Target, 50S ribosomal protein L7 from Bacilli: MSINQWMSLLGLANRARKVTSGEELTIKEIRNGKAKLILLSADASINTAKKVTDKCKSYHVPYKLVENREILGHAIGKEARVVVAVLDDGFAKKLKSLLD

Starting antibody Fv: VH: EVQLVESGGGLVQPGRSLRLSCTASGFTNKYGLMSWVRQAPGKGLEWVAEILTNDASDHTEYAESVKGRFTISRDDSKSIVYLQMNSLRTEDTALYYCTRTDAIVYPKSGRVVFIMGVWGKGTTVTVSS VL: DIQMTQSPSSVSASVGDRVTITCRASQSIGSDLNWYQQKPGKAPKLLIYAASTLHSGVPSRFSGSGSGTDFTLTISSLQPEDFASYFCQQTFSLYWTFGGGTKVEME

The predicted pose of the binder on its target:
Amino acid sequence: MSINQWMSLLGLANRARKVTSGEELTIKEIRNGKAKLILLSADASINTAKKVTDKCKSYHVPYKLVENREILGHAIGKEARVVVAVLDDGFAKKLKSLLD
Amino acid sequence: EVQLVESGGGLVQPGRSLRLSCTASGFTNKYGLMSWVRQAPGKGLEWVAEILTNDASDHTEYAESVKGRFTISRDDSKSIVYLQMNSLRTEDTALYYCTRTDAIVYPKSGRVVFIMGVWGKGTTVTVSS
Amino acid sequence: DIQMTQSPSSVSASVGDRVTITCRASQSIGSDLNWYQQKPGKAPKLLIYAASTLHSGVPSRFSGSGSGTDFTLTISSLQPEDFASYFCQQTFSLYWTFGGGTKVEME
């Protein structure tokens, strides 16, 4: 099992337009029920991590930590991203499995 | 032994329909895209359509030149991808390739990049009045 | 759509020659560019991805360079099996596009 498998799958989800990123947009998608999995970089600020994980808990959205913002951003064609929302159940289930 | 085998090409009149098939075998990685790329006689390559190769989600996309006329689909039980081509025009005349696109991690930057690493030999569609 | 402009459209060359093919994107695509070789009657084969990385099994006489809008494929010493057409492809946008191709033929 390669660490690259979840990155490749997230890149496919991004091509399929089933991904959004950024704190504000992620919280919006959590609230409206479209976010199915949240990926949060381990190097997120305490404030961002608390805000995002509190919303995930309140709306029953799973989240997974990934190593850092560069790894997360690179998977979706960006330089860095602190948080990414997966907007599709199928991708979310498979990504969650790869990250366990 | 990864293989892609296209079939269903032929000679048809404008306005008619044709369905192409692409049978895939030997792939161990379930995550990727199957794409149709066409090449008109003496011309370059044109990406036509794509579909996800896994059952994670429904995703299809089409080139503007074929939107509304072509539909890509799959039958996972047979490992076949189809291209339904309706309202065919003479400019659709081409050799149609099926190709597998993989998303891979680029070692220098850690970025996910897309490559068309496996191609079939193509099936010829001729649309002539 | 991002237009990919290849030049030249053809080049006549001899075995041993250095051949340079260029590809220009109508907007920046970073390094999201692939190169393919196509021999007559055959499907394309991937040569280079991410602008500069050789695909497995590709001889080291092939090299790619560039980023942004301007990209180059170089064959440092042309071999008999290199007479073929070459295509660039951008994978930056949703709608992938290929260059028009460059035919490398025997002088």
């Amino acid at each position: 099992m390669s660490i690259n498998q979840w990155m490749s799958l997230l890149g496919l989800a991004n091509r399929a337009r089933k991904v959004t990123s950024g704190e504000e947009l992620t919280i919006k998608e959590i609230r409206n029920g479209k976010a199915k999995l949240i990926l949060l970089s381990a190097d997120a600020s305490i404030n961002t991590a608390k805000k995002v994980t509190d919303k995930c808990k309140s709306y029953h959205v799973p989240y997974k930590l990934v190593e850092n913002r560069e790894i997360l951003g690179h998977a979706i064609g960006k330089e860095a991203r602190v948080v990414v929302a997966v907007l599709d159940d199928g991708f979310a289930k498979k990504l969650k499995s790869l990250l366990d | 032994e990864v293989q892609l085998v296209e079939s269903g090409g032929g000679l048809v009149q404008p306005g008619r329909s044709l369905r192409l098939s692409c049978t895939a075998s030997g792939f161990t990685n379930k995550y990727g895209l199957m794409s149709w790329v066409r090449q008109a006689p003496g011309k370059g390559l044109e990406w036509v359509a794509e579909i996800l190769t896994n059952d994670a989600s429904d995703h299809t996309e089409y080139a503007e030149s074929v939107k509304g006329r072509f539909t890509i689909s799959r039958d996972d039980s047979k490992s076949i991808v189809y291209l339904q081509m309706n309202s065919l025009r003479t400019e659709d005349t081409a050799l149609y390739y099926c190709t597998r696109t993989d998303a891979i991690v680029y070692p220098k930057s850690g970025r996910v990049v897309f490559i068309m690493g496996v191609w079939g030999k193509g099936t010829t569609v001729t649309v002539s009045s | 759509d991002i237009q990919m402009t290849q030049s030249p459209s053809s080049v006549s060359a001899s075995v041993g020659d250095r051949v340079t093919i260029t590809c220009r994107a109508s907007q920046s695509i970073g390094s999201d560019l692939n190169w393919y070789q196509q021999k007559p009657g055959k499907a394309p084969k991937l040569l280079i991805y991410a602008a500069s990385t050789l695909h497995s099994g590709v001889p080291s006489r092939f090299s790619g360079s560039g980023s942004g809008t301007d990209f180059t494929l170089t064959i440092s010493s042309l071999q008999p099996e290199d007479f073929a057409s070459y295509f660039c492809q951008q994978t930056f946008s949703l709608y992938w596009t290929f260059g028009g191709g460059t035919k490398v033929e025997m002088e």

The site was mostly helical. Heavy-chain CDR-H3 lay across target Asn4, Met7, Ser8 and His74, while CDR-H1 and CDR-H2 covered target Leu9, Leu12, Phe91 and Lys94. Target Arg15 was held between both antibody chains.

Nothing was measured in a lab, and every structure and outcome here was a computed prediction. Each variant was made from the running best, initially the starting Fv. Numbering is sequential along each chain.

## Variant 1

Heavy-chain Gly110Met/Phe114His replaced a glycine grazing target Met7 and His74 and a ring resting against target Arg15. The variant was predicted to bind far less tightly than the running best. Met110 reached target Ile71, but His114 only skimmed Arg15, so the smaller, more polar ring may have covered it poorly.

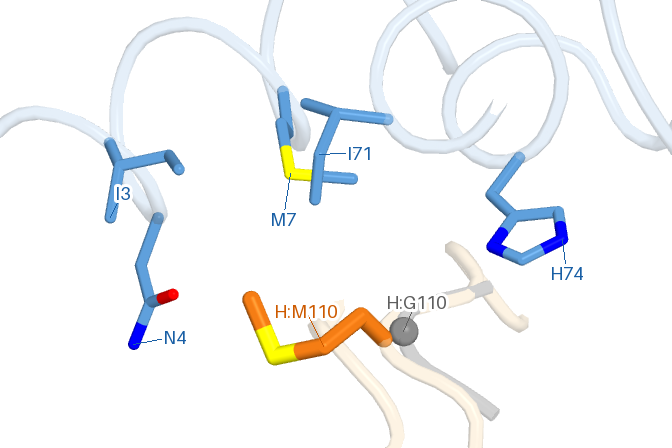
Heavy-chain Gly110Met (old side chain gray, new orange) is shown with target Met7, Ile71 and His74 (blue). These views use one predicted model apiece and draw its polar contacts as dashes; the text goes by what most predictions agree on, which may be fewer bonds.

## Variant 2

Heavy-chain Ala103Phe/Val112Phe enlarged an alanine against target Ser8 and Leu12 and a valine against target Met7, Gly11 and Ala75. The predicted outcome was a large loss of binding. The complex could not be modelled reliably; possibly the rings lacked room against the helices.

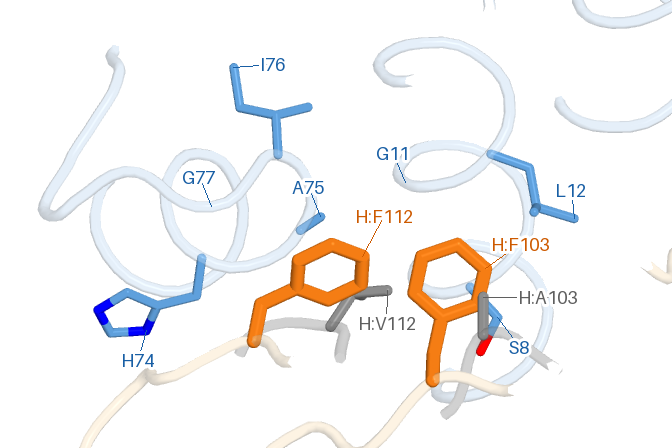
Heavy-chain Ala103Phe/Val112Phe is shown with target Ser8, Gly11, Leu12 and Ala75.

## Variant 3

Heavy-chain Val105Met/Arg111Ser changed a valine touching target Asn4 and Met7 and an arginine lying against target His74. Basically, the pair pushed predicted binding sharply downward. Met105 kept only Met7, Ser111 hardly reached His74, and light-chain Ser93 lost its hydrogen bond to target Arg15. Looser CDR-H3 packing was a plausible cause.

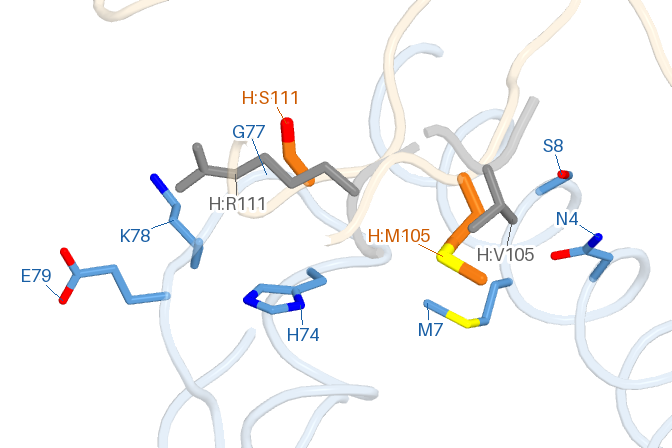
Heavy-chain Val105Met/Arg111Ser is shown with target Asn4, Met7 and His74.

## Variant 4

Heavy-chain Ala56Ile/Ile104Leu altered an alanine against target Phe91 and Lys94 and an isoleucine grazing target Ser8. The variant was expected to bind far more tightly and became the running best. Ile56 added target Leu9 and Gly90, Leu104 stayed peripheral, and heavy-chain Asp58 gained a backbone hydrogen bond to target Lys18. Fuller burial of the hydrophobic patch may have helped, although both mutations came together.

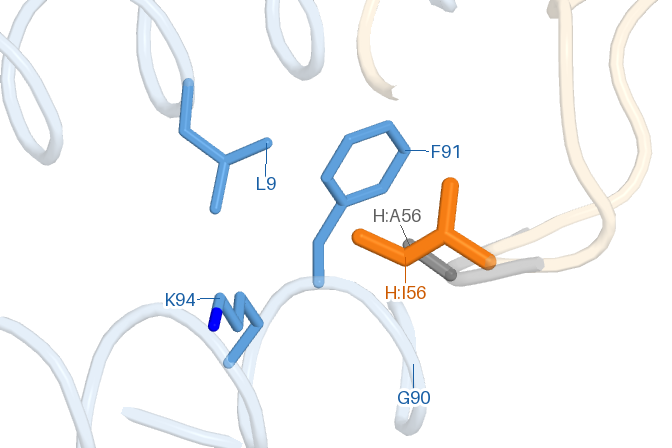
Heavy-chain Ala56Ile is shown with target Leu9, Gly90, Phe91 and Lys94.

## Variant 5

Heavy-chain Tyr31Asp/Val112Met replaced a tyrosine against target Leu9 and Lys94 and the valine against target Met7 and Ala75. The computed outcome was a large loss of binding. Asp31 formed a salt bridge with Lys94, Met112 traded Met7 for target Gly11, and heavy-chain Asp58 lost its bond to target Lys18. The longer methionine or the missing ring may have unsettled the fit.

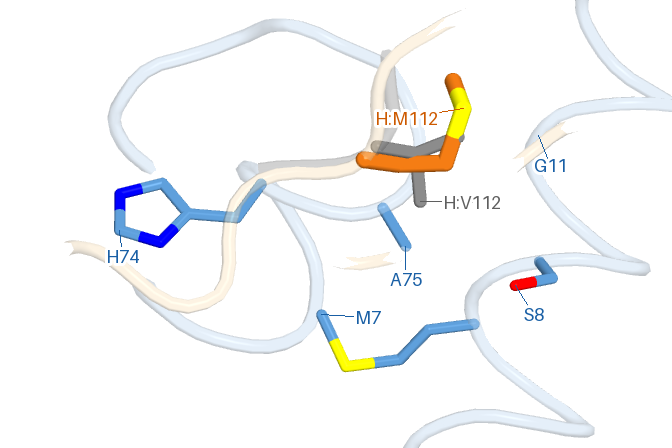
Heavy-chain Val112Met is shown with target Met7, Gly11 and Ala75.

## Variant 6

Heavy-chain Glu50Arg came with light-chain Leu94Phe. The glutamate had formed a salt bridge with target Arg15, while the leucine bonded to Arg15 through its backbone and touched target Arg17. The pair drove predicted binding steeply downward. No dependable structure emerged, but placing a positive charge opposite Arg15 could have caused repulsion.

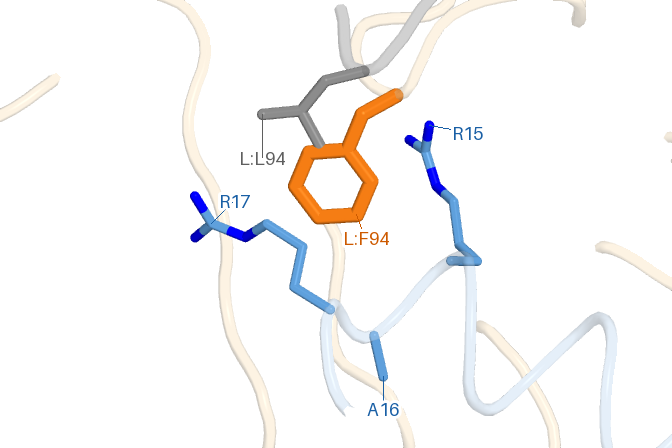
Light-chain Leu94Phe, laid onto the earlier design's pose, is shown with target Arg15, Ala16 and Arg17.

## Variant 7

Heavy-chain Gly32Asp/Val112Pro changed a glycine grazing target Leu12 and the valine whose backbone hydrogen-bonded to that of target His74. The variant was predicted to bind far less tightly than the running best. The His74 bond disappeared, plausibly because proline has no amide hydrogen and restricts the backbone. Asp32 also placed a charge beside hydrophobic Leu12.

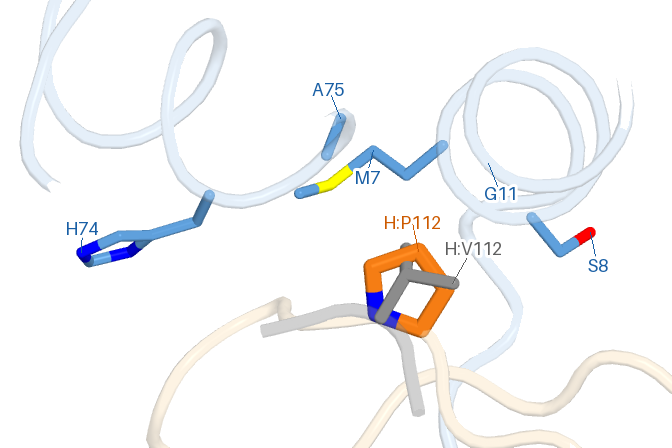
Heavy-chain Val112Pro is shown with target Gly11, His74 and Ala75.

## Variant 8

Heavy-chain Thr101Ala and light-chain Tyr95Ser shortened residues with no consistent target contact. The modelled outcome was no real change in binding, and the running best stood. Neither replacement engaged the target, which probably explained the tolerance despite some shifted contacts elsewhere.

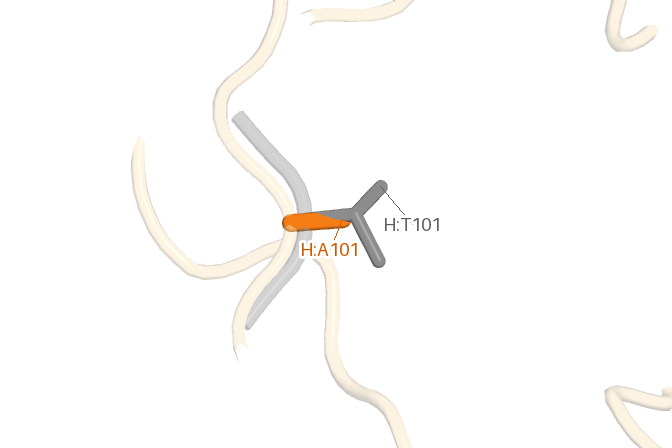
Heavy-chain Thr101Ala is shown with no target residue close enough to draw.

## Variant 9

Heavy-chain Leu104Ile reverted a residue grazing target Ser8, and light-chain Ser93Gly trimmed one whose backbone bonded to target Arg15. Basically, predicted binding went nowhere, and neither was kept. Gly93 retained the bond, which needed no side chain. Ile104 made no lasting contact, and the result suggested that Leu104 was dispensable to the gain in variant 4.

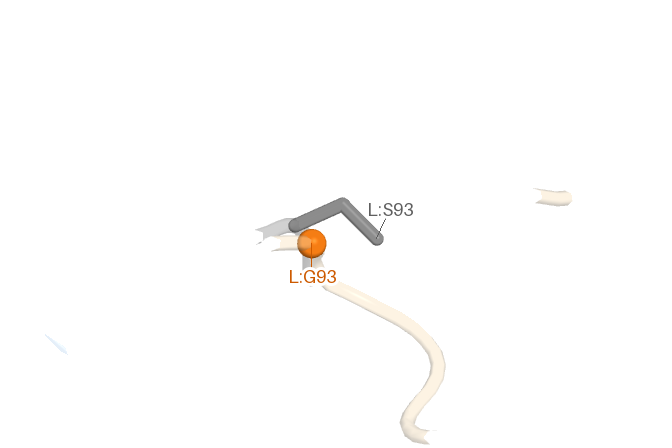
Light-chain Ser93Gly is shown with no target residue close enough to draw.

## Variant 10

Heavy-chain Leu52Val/His59Asp replaced a leucine spanning target Leu12 and Phe91 and a histidine against target Ala16. The variant was expected to bind less tightly than the running best. Asp59 gained a salt bridge to target Lys18, but Val52 lost Leu12, and neighbouring heavy-chain residues lost contacts with target Asp88, Gly90 and Lys94. The charge pair apparently could not offset a loosened CDR-H2.

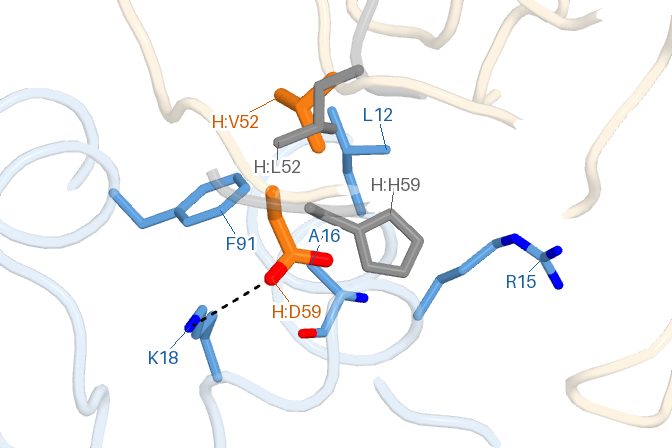
Heavy-chain Leu52Val/His59Asp is shown with target Leu12, Ala16, Lys18 and Phe91.

## Variant 11

Heavy-chain Tyr106Asp/Gly110Tyr changed a tyrosine without lasting target contact and the glycine grazing target Met7 and His74. The predicted outcome was a gain in binding, making this the running best. Tyr110 took over a backbone hydrogen bond to His74 from heavy-chain Ser109, heavy-chain Val112 added target Ser8, and Asp106 stayed off the target. These contacts did not clearly explain the gain.

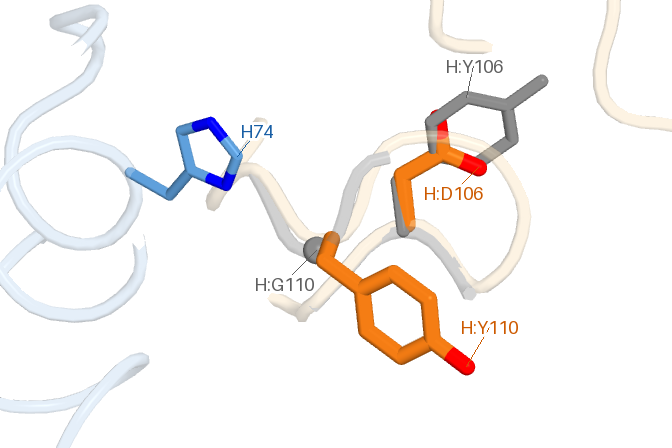
Heavy-chain Tyr106Asp/Gly110Tyr is shown with target His74.

## Variant 12

Heavy-chain Ser57Lys/Ala103Asp replaced a serine that bonded to target Asp88 and touched Phe91, and the alanine against target Ser8. The pair pushed computed binding far downward. Lys57 formed a salt bridge with Asp88 but left Phe91, while Asp103 hydrogen-bonded to Ser8 without nestling against it. Larger, charged side chains probably suited one or both positions poorly.

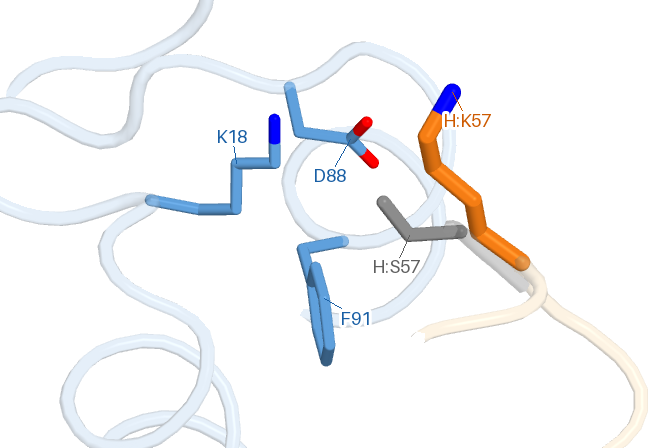
Heavy-chain Ser57Lys is shown with target Lys18, Asp88 and Phe91.

## Variant 13

Heavy-chain Ser109Thr/Tyr110Gly changed a serine skimming target His74 and the tyrosine whose backbone bonded to it. The variant was predicted to bind about as well as the running best and was not kept. Both replacements only brushed His74, suggesting that the tyrosine and its bond mattered little.

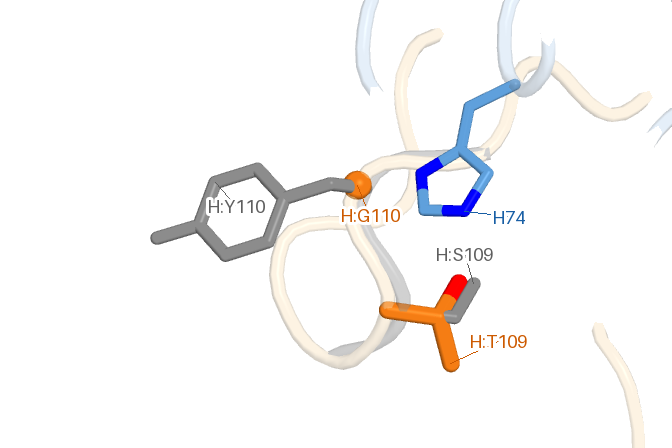
Heavy-chain Ser109Thr/Tyr110Gly is shown with target His74.

## Variant 14

Heavy-chain Tyr31Val/Ile56Trp replaced the tyrosine against target Leu9 and Lys94 and the isoleucine against target Gly90, Phe91 and Lys94. The computed outcome was no real change in binding, so the running best stayed. Val31 made only glancing contact, while Trp56 retained the isoleucine's partners. Either the tyrosine was dispensable or the tryptophan compensated for it.

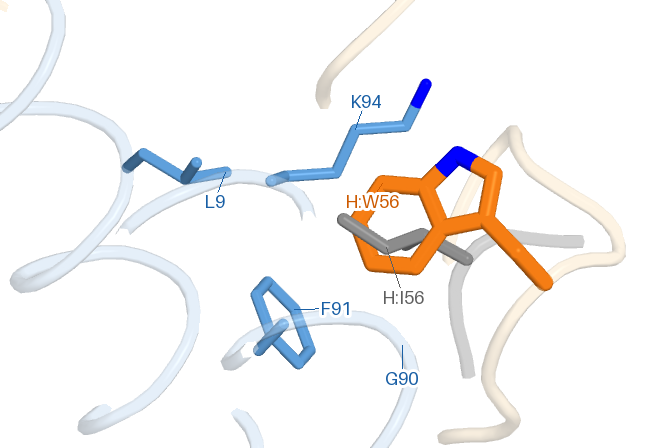
Heavy-chain Ile56Trp is shown with target Leu9, Gly90, Phe91 and Lys94.

## Variant 15

Heavy-chain Tyr110Gly and light-chain Leu94Arg changed residues whose backbones bonded to target His74 and Arg15, respectively. Basically, the pair moved predicted binding nowhere and was set aside. Gly110 lost its bond, again suggesting a dispensable tyrosine. Arg94 kept its own, and the nearby positive charge of target Arg17 seemed tolerable.

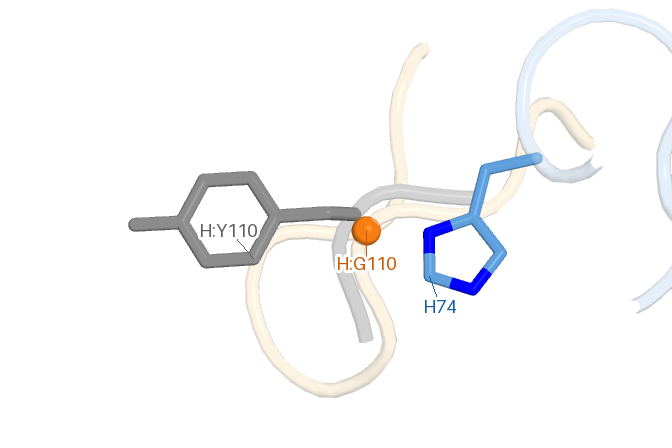
Heavy-chain Tyr110Gly is shown with target His74.

## Variant 16

Heavy-chain Val105Ile and light-chain Leu94Pro replaced the valine against target Asn4 and Met7 and the leucine bonded to target Arg15. The variant was expected to bind about as well as the running best, which stayed in place. Those contacts all survived, probably because isoleucine shares valine's branching and proline still offers a backbone carbonyl.

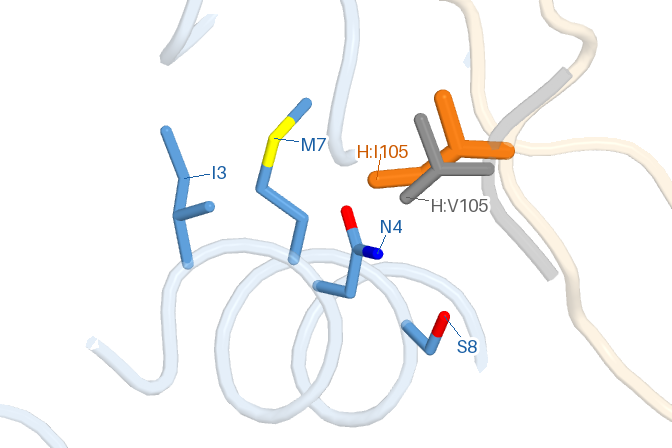
Heavy-chain Val105Ile is shown with target Asn4, Met7 and Ser8.

## Variant 17

Heavy-chain Val112Ser and light-chain Leu94Tyr changed the valine against target Met7, Ser8 and Ala75 and the leucine bonded to target Arg15. The predicted outcome was no real change in binding, and neither was kept. Ser112 preserved the backbone bond to target His74 and hydrogen-bonded to the Met7 and Ala75 backbones. Tyr94 kept its bond and leaned on target Arg15 and Arg17. These additions may have offset lost valine packing.

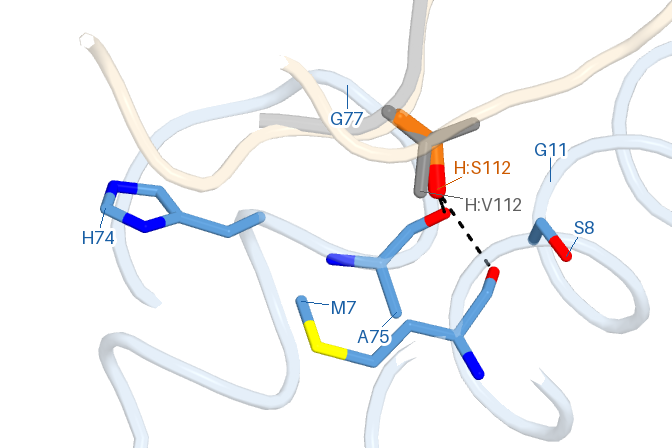
Heavy-chain Val112Ser is shown with target Met7, His74 and Ala75.

## What the predictions favored

The best design overall was variant 11, carrying heavy-chain Ala56Ile/Ile104Leu/Tyr106Asp/Gly110Tyr and predicted to bind far more tightly than the start: VH: EVQLVESGGGLVQPGRSLRLSCTASGFTNKYGLMSWVRQAPGKGLEWVAEILTNDISDHTEYAESVKGRFTISRDDSKSIVYLQMNSLRTEDTALYYCTRTDALVDPKSYRVVFIMGVWGKGTTVTVSS VL: DIQMTQSPSSVSASVGDRVTITCRASQSIGSDLNWYQQKPGKAPKLLIYAASTLHSGVPSRFSGSGSGTDFTLTISSLQPEDFASYFCQQTFSLYWTFGGGTKVEME

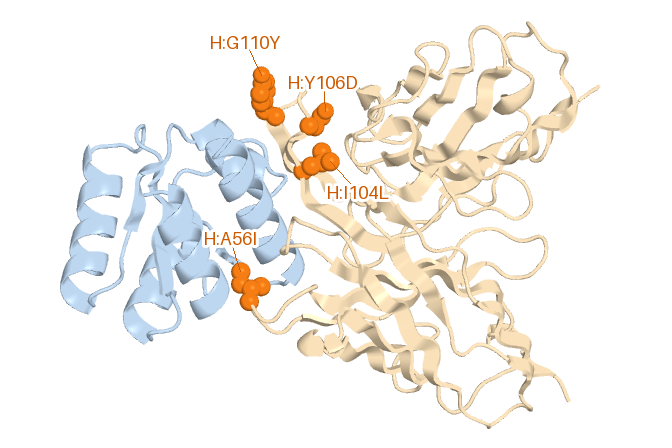
The final complex is shown with the target pale blue, the binder pale orange and side chains differing from the start as orange spheres.

The predictions favored hydrophobic cover around target Phe91, with heavy-chain Leu52 and a bulky residue such as isoleucine or tryptophan at heavy-chain 56. Beside them, small heavy-chain Ser57 bonded to target Asp88. Around target Arg15, they favored keeping acidic heavy-chain Glu50 and aromatic Phe114. Light-chain 93 and 94 held that arginine through their backbones and accepted other side chains.

Against the target helices, the preferred heavy-chain residues were compact: alanine at 103, valine or isoleucine at 105, and valine or serine at 112, with its backbone free to bond to target His74. Heavy-chain Arg111 also lay against that histidine.

Because mutations came in pairs, individual effects remained inferences. The predictions argued against bulk at heavy-chain 103 or 112, proline at 112, a positive charge at heavy-chain 50, and new salt bridges gained at the expense of close packing.